# Side-chain preferences of a minibinder against a DUF4160 protein

The target was a DUF4160 domain-containing protein, or a domain of one, from Pseudomonadota.

Target sequence: MPVVFRYKGIRFFFYSNEGSPLEPMHIHAESGDGEAKIWVMPQIAIANSCGYNRKQLAQLMQLVETHRSEIERAWNEHFRQDRQL

The starting design was a helical minibinder of 82 residues.

Starting sequence: DEEDDAEFEAALLSAYIKNVKTAMQMIENAPKPSKETYAFLESILKALENNRDLFTDPAERKSLEKIMKYVEKLMEKVKASQ

Structure prediction before any mutation:
């Protein structure tokens, strides 16, 4: 599973066999505290989470916003055939 | 604290509302809604269902319920147009 970036023990990554790009662009975060699925487009929002409190979720959304360009590039490389259809 | 929590909840609710509006625009701007539009609506519905407990304010929870029902209606429209 490709890790896009890390921040203080949190991995931000894509599942390699997660389906087609029919879903909106999203990224997963995981740490010892929990896990979350976060939409990147059209608006950054929590799609699903477990274990994280509100402050941690707010931090995750901010980190996704800060790393948006890197995430978009990695997403397009990982799912490129789908973006061009 | 309470202020930070309320700010997060309002921002998240606003993001959900904007994502629903984007899905509505995808339906309006296409002669036939795509599989992507349906998948997006389905994802929004699941997110609203799973994250309801993040919202403690009764008015926001009520808004979430109204949005969920609206998303279900949009999904029915898209399915019927297939």
């Amino acid at each position: 599973m490709p890790v896009v970036f890390r921040y203080k023990g949190i991995r931000f990554f894509f599942y390699s066999n997660e389906g087609s790009p029919l879903e909106p662009m999203h990224i997963h975060a995981e740490s010892g505290d929990g896990e979350a699925k976060i939409w990147v487009m059209p608006q950054i929002a929590i799609a699903n989470s477990c274990g994280y409190n509100r402050k941690q979720l707010a931090q995750l959304m901010q980190l996704v916003e800060t790393h948006r360009s890197e995430i978009e590039r990695a997403w397009n490389e990982h799912f490129r055939q789908d973006r061009q259809l | 604290d309470e202020e930070d929590d309320a700010e997060f909840e309002a921002a998240l609710l606003s993001a959900y509302i904007k994502n629903v509006k984007t899905a509505m625009q995808m339906i309006e701007n296409a002669p036939k809604p795509s599989k992507e539009t349906y998948a997006f609506l389905e994802s929004i519905l699941k997110a609203l269902e799973n994250n309801r407990d993040l919202f403690t304010d009764p008015a926001e929870r009520k808004s979430l319920e109204k949005i969920m029902k609206y998303v279900e209606k949009l999904m029915e429209k898209v399915k019927a147009s297939q």

The site on the target spanned a helical face (R54, L57, A58 and M61), strands carrying W39 and A45 to N48, and loops around L22 to P24 and P42 to I44. The binder met it with helices 1 and 2. All structures and outcomes here came from computation, and no affinity was measured. Each variant was made from, and compared with, the best design so far, called the parent.

## Helix 1 and the neighbouring face of helix 2

In variant 1, D5->T and N19->P sharply weakened predicted binding, and no reliable complex could be modelled. In the parent, binder D5 lay against target R54, while binder N19 touched target P42 and Q43 and hydrogen-bonded to the Q43 backbone. Proline cannot donate that bond and disrupts helices, making it the likelier cause, although the mutations were not separated.

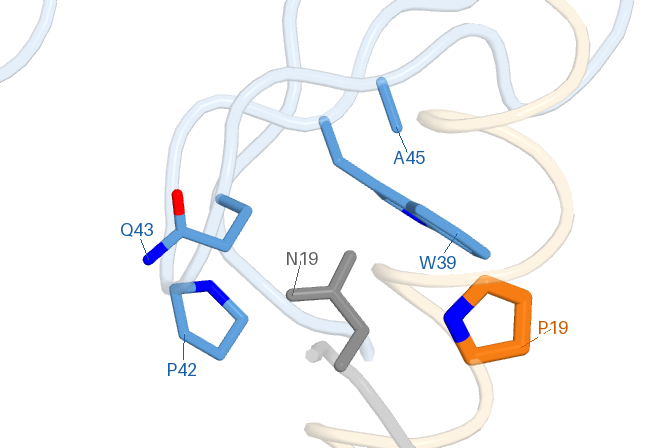
N19->P overlaid on the parent's pose near target W39, P42, Q43 and A45, with the old side chain gray, the new one orange and target residues blue. Each close-up shows one of several predicted models, with close polar atoms joined by dashes; only those that persist from model to model count as bonds in the text.

With F8->P and N19->Y, variant 2 was predicted to bind far more loosely. Binder F8 had covered target R54, L57, A58 and M61, a largely nonpolar patch suited to an aromatic ring. Proline probably uncovered it and distorted helix 1, though tyrosine may also have crowded the target's P42 loop.

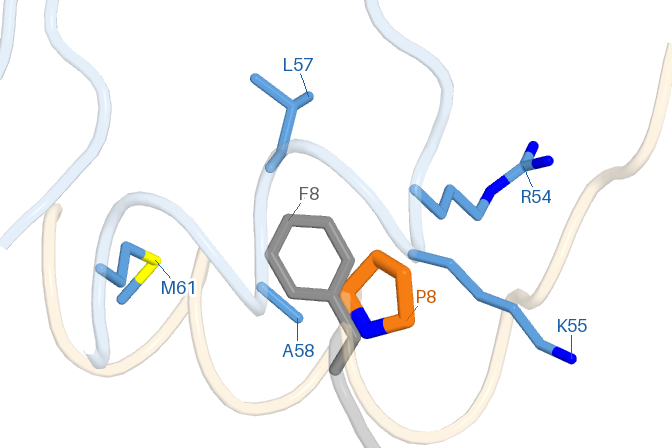
F8->P overlaid on the parent's pose near target R54, L57, A58 and M61.

Variant 3 combined F8->R with F40->Y, and its computed binding was much weaker than the parent's. Arginine would have brought a positive charge to the same patch, beside target R54. Tyrosine added a hydroxyl to the binder ring that had rested on target P24 and P42. Without a dependable pose, charge repulsion remained only a plausible explanation.

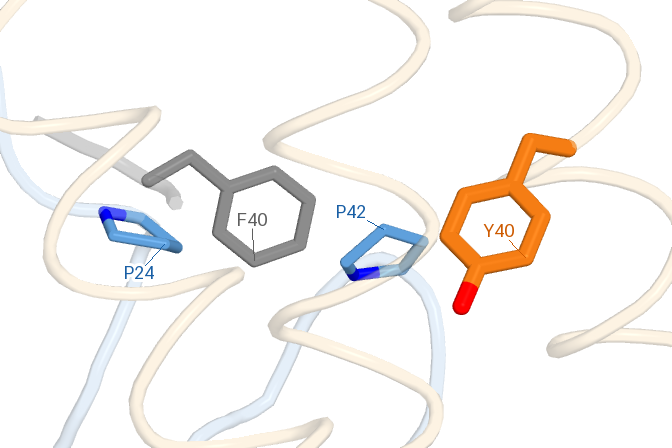
F40->Y overlaid on the parent's pose near target P24 and P42.

Once D1->G, D5->E and F40->Y were introduced in variant 4, binding was expected to stay about level, and the parent was retained. Binder G1 lost a marginal contact with target K55, while the longer E5 formed a salt bridge with target R54. Binder Y40 kept target P24 but exchanged P42 for W39. Binder Y16 and S43 lost contact with W39, and binder L54 lost its backbone hydrogen bond to target R54. Gains and losses may have cancelled, and the tolerance of Y40 pointed to R8 as the main liability in variant 3.

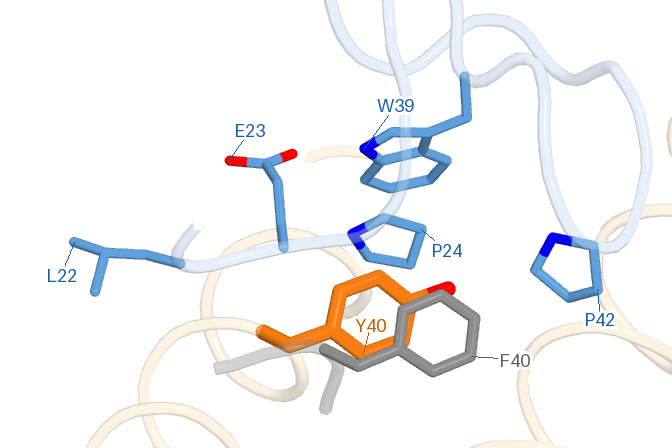
F40->Y near target L22, E23, P24, W39 and P42.

## Contacts along the target's strands and flanking loops

The effect of L12->W, F40->I and S43->W in variant 5 was a steep fall in predicted binding. Binder L12 had fitted against target A45, I46 and M61, where tryptophan may have been too bulky. The other mutations removed the ring over the target's prolines and enlarged a small side chain facing target W39. No trustworthy pose emerged to distinguish these effects.

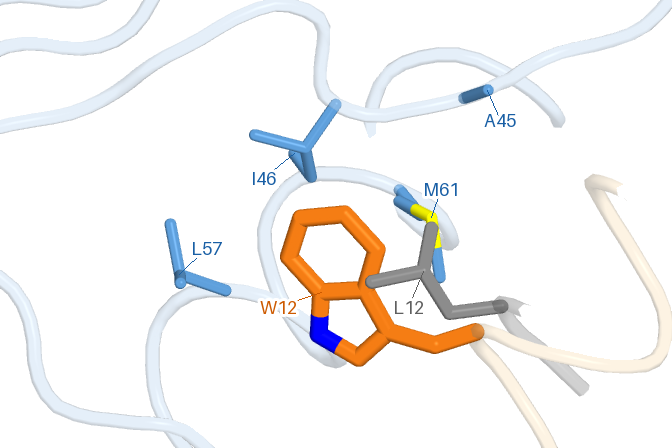
L12->W near target A45, I46, L57 and M61.

Variant 6, carrying E36->L and L54->Q, was modelled as a far looser binder. Binder E36 had touched target L22, and binder L54 had leaned on target L57 while its backbone hydrogen-bonded to target R54. Since leucine should suit a leucine neighbour, the polar glutamine seemed the more probable cause, though neither was tested alone.

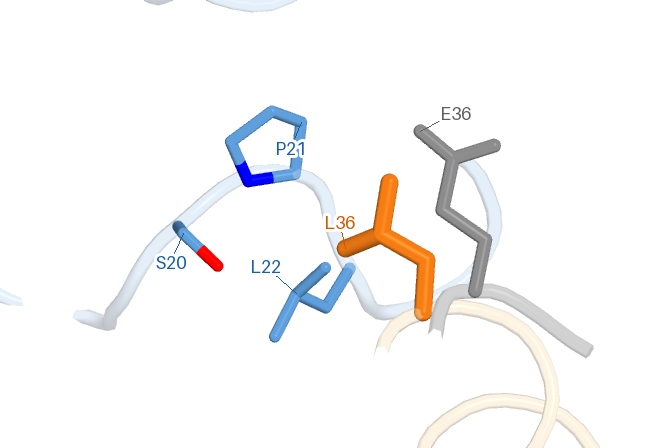
E36->L overlaid on the parent's pose near target S20, P21 and L22.

Variant 7 introduced E9->N, Y16->A and F40->P, and was predicted to bind much more weakly. Binder E9 had formed a salt bridge with target R54, and binder Y16 had contacted target W39 and A45 and hydrogen-bonded to the I46 backbone. Alanine could replace neither the ring nor its hydroxyl, and proline put helix 2 at risk, so several causes were possible.

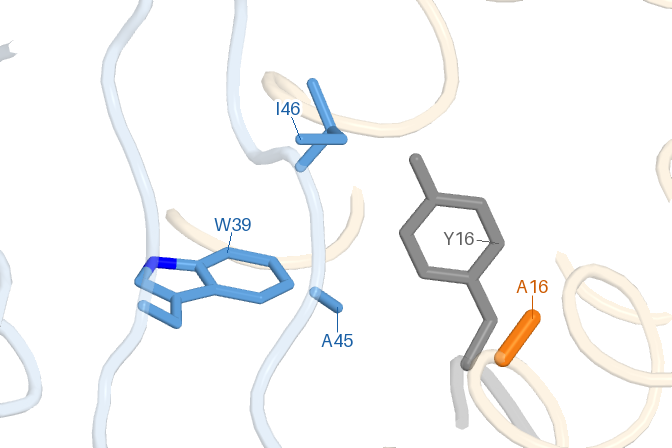
Y16->A overlaid on the parent's pose near target W39, A45 and I46.

## Outlying positions and the helix 1 face

With R52->E, R61->K and K66->S in variant 8, binding was expected to drop greatly. None of these binder residues, in helices 2 and 3, had been in steady contact with the target, so the contacts did not explain the result.

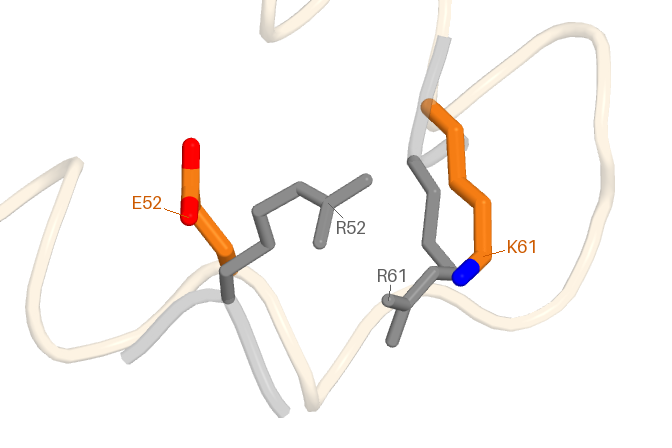
R52->E and R61->K overlaid on the parent's pose, with no target residue close enough to draw.

In variant 9, N19->M strengthened predicted binding, and this design became the parent. Binder M19 gave up the hydrogen bond to the target Q43 backbone but kept contact with P42 and Q43 and also reached W39. Binder Y16 and I44 no longer touched that tryptophan. A flexible, nonpolar side chain apparently suited the surface between the target's proline and indole rings well enough to outweigh these losses.

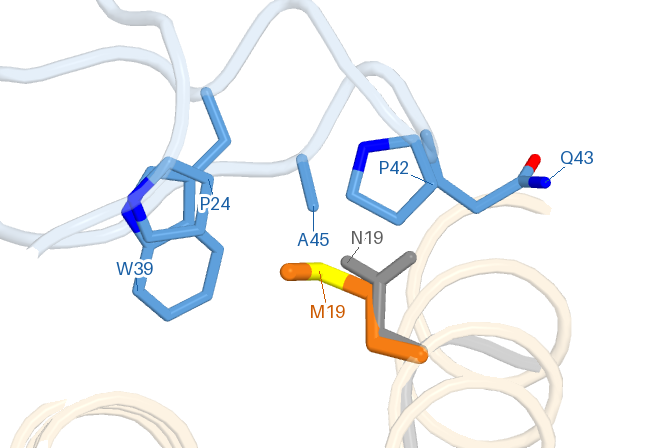
N19->M near target P24, W39, P42, Q43 and A45.

Variant 10, with A15->K alone, was predicted to bind far more loosely and gave no credible complex. Binder A15 had only grazed target Q43, I44 and A45. Its light contact probably reflected a tight space beside the strand, with little room for a long, charged side chain.

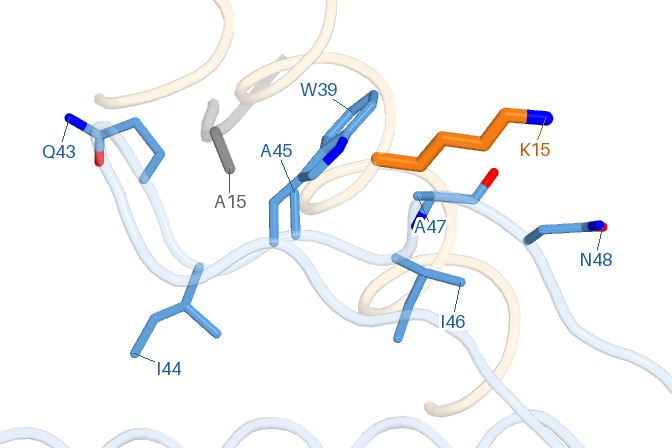
A15->K overlaid on the parent's pose near target W39 and Q43 to N48.

Variant 11 paired D5->L with M19->N, and its computed binding roughly matched that of the parent, which was kept. Binder L5 traded the parent's salt bridge with target R54 for contact with R54 and K55. Binder N19 lost target W39 but recovered its hydrogen bond to the Q43 backbone, while binder I44 regained W39 and binder S43 hydrogen-bonded to target E23. These changes may have offset the loss of methionine.

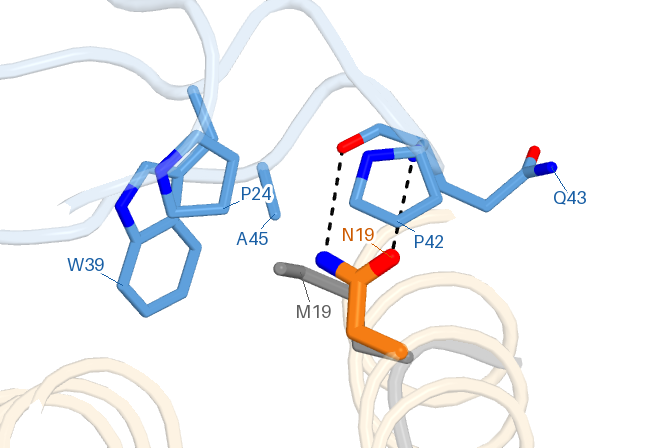
M19->N near target P24, W39, P42, Q43 and A45.

After K21->E in variant 12, binding was expected to remain about the same, and the mutation was not retained. Neither side chain at this helix 1 position touched the target consistently, which probably explained why reversing the charge mattered little.

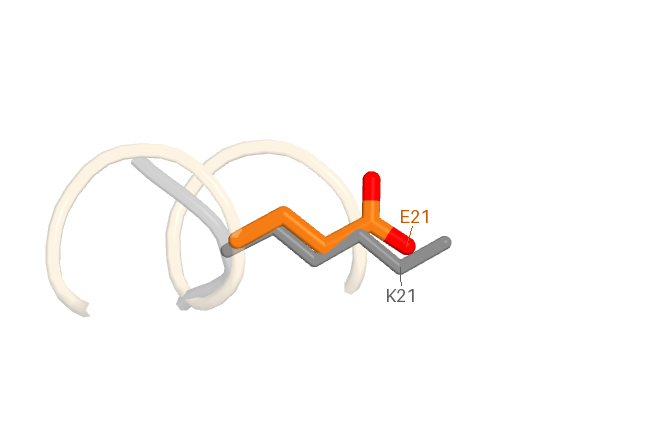
K21->E, with no target residue close enough to draw.

In variant 13, E9->Q and S81->A strengthened predicted binding, and both were carried forward. Binder Q9 still lay against target R54 but without a salt bridge, and position 81 in helix 3 had no lasting target contact before or after. The contacts offered no clear reason for the gain, but suggested that this salt bridge was dispensable.

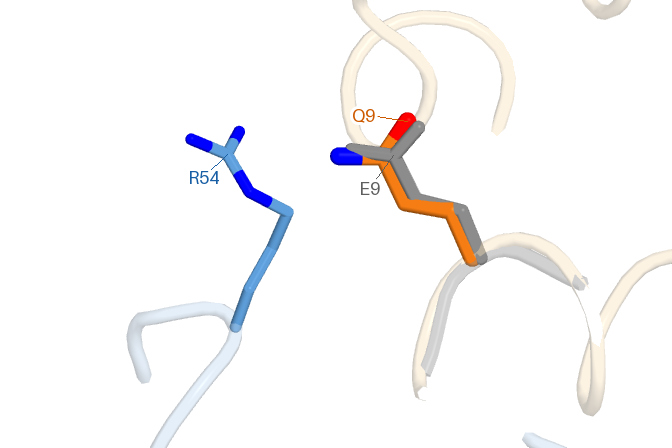
E9->Q near target R54.

Variant 14 applied A15->K to the new parent and was predicted to bind far more loosely. The original alanine still skimmed target Q43, I44 and A45, and the repeated result supported the inference that lysine did not fit there.

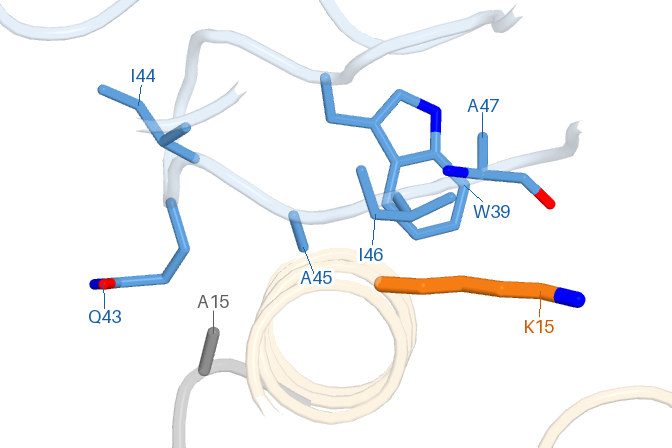
A15->K overlaid on the parent's pose near target W39 and Q43 to A47.

## The two helices around target W39 and L57

Variant 15 combined S43->W, E60->L and I67->L, bound more strongly in the prediction, and became the parent. Binder S43 had touched only target W39, whereas W43 spread across E23, P24 and W39. Binder positions 60 and 67, in helix 3, stayed clear of the interface. The broad indole ring was the most direct explanation, although its contribution was not isolated. W43 had also appeared in variant 5, so that loss probably involved W12 or I40.

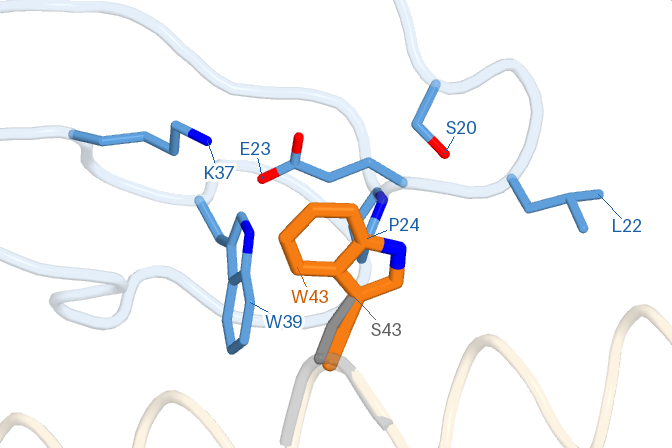
S43->W near target S20, L22, E23, P24, K37 and W39.

With F8->L, F40->H and L54->F in variant 16, binding was expected to decrease sharply. Leucine offered less surface than binder F8 to the target's helix, histidine was more polar than binder F40 against target P24 and P42, and phenylalanine was bulkier than binder L54 beside target L57. Any of these could have contributed, and the pose was too uncertain to decide.

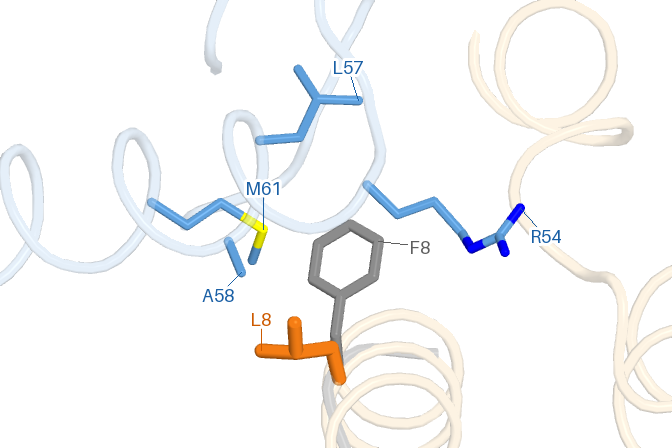
F8->L overlaid on the parent's pose near target R54, L57, A58 and M61.

In variant 17, A15->M, M19->Q and L54->Y greatly weakened predicted binding. Methionine, like lysine, may have overfilled the space beside target Q43 to A45. Glutamine also made the binder's contact with target W39 and P42 more polar, and tyrosine placed a large ring by target L57, so no single cause could be assigned.

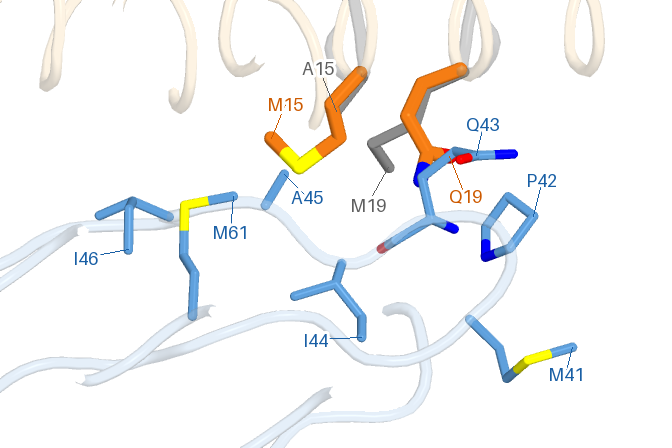
M19->Q and A15->M overlaid on the parent's pose near target M41 to I46 and M61.

## What the target wants from a binder

The best design was variant 15, carrying E9->Q, N19->M, S43->W, E60->L, I67->L and S81->A. It had a confidently modelled interface and was predicted to bind far better than the starting design.

Final sequence: DEEDDAEFQAALLSAYIKMVKTAMQMIENAPKPSKETYAFLEWILKALENNRDLFTDPALRKSLEKLMKYVEKLMEKVKAAQ

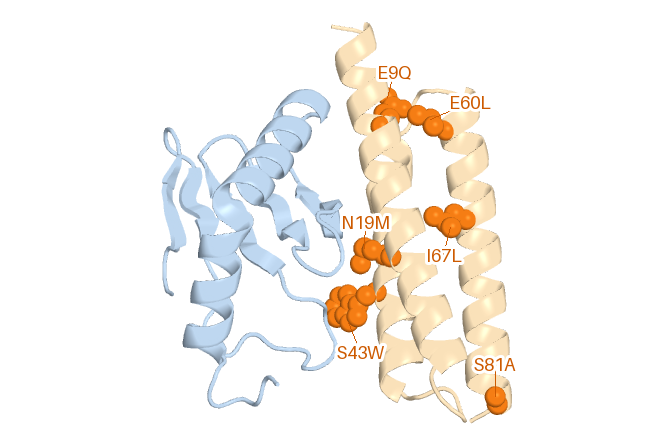
The final complex, with the target pale blue, the binder pale orange and side chains that differ from the start as orange spheres.

The predictions favored a largely nonpolar interface. Against the target's helix and the adjoining strand, they favored keeping binder F8, L12 and L54, although these were only ever replaced alongside other mutations. Around target W39 and the loop prolines, they favored a flexible hydrophobic residue at binder position 19, phenylalanine or tyrosine at 40 and, less certainly, tryptophan at 43. Binder Y16 and N51 provided hydrogen bonds to the target backbone at I46, with N51 also reaching A47. At the edge, binder positions 5 and 9 did not each need an acid to pair with target R54.

The predictions argued most clearly against lengthening binder A15, where lysine alone caused a large loss. With less certainty, they disfavored proline within the contact helices, positive charge at position 8, extra bulk at 12, and polar or aromatic replacements at 54. Positions away from the target could also alter predicted binding, so they could not be assumed free to change.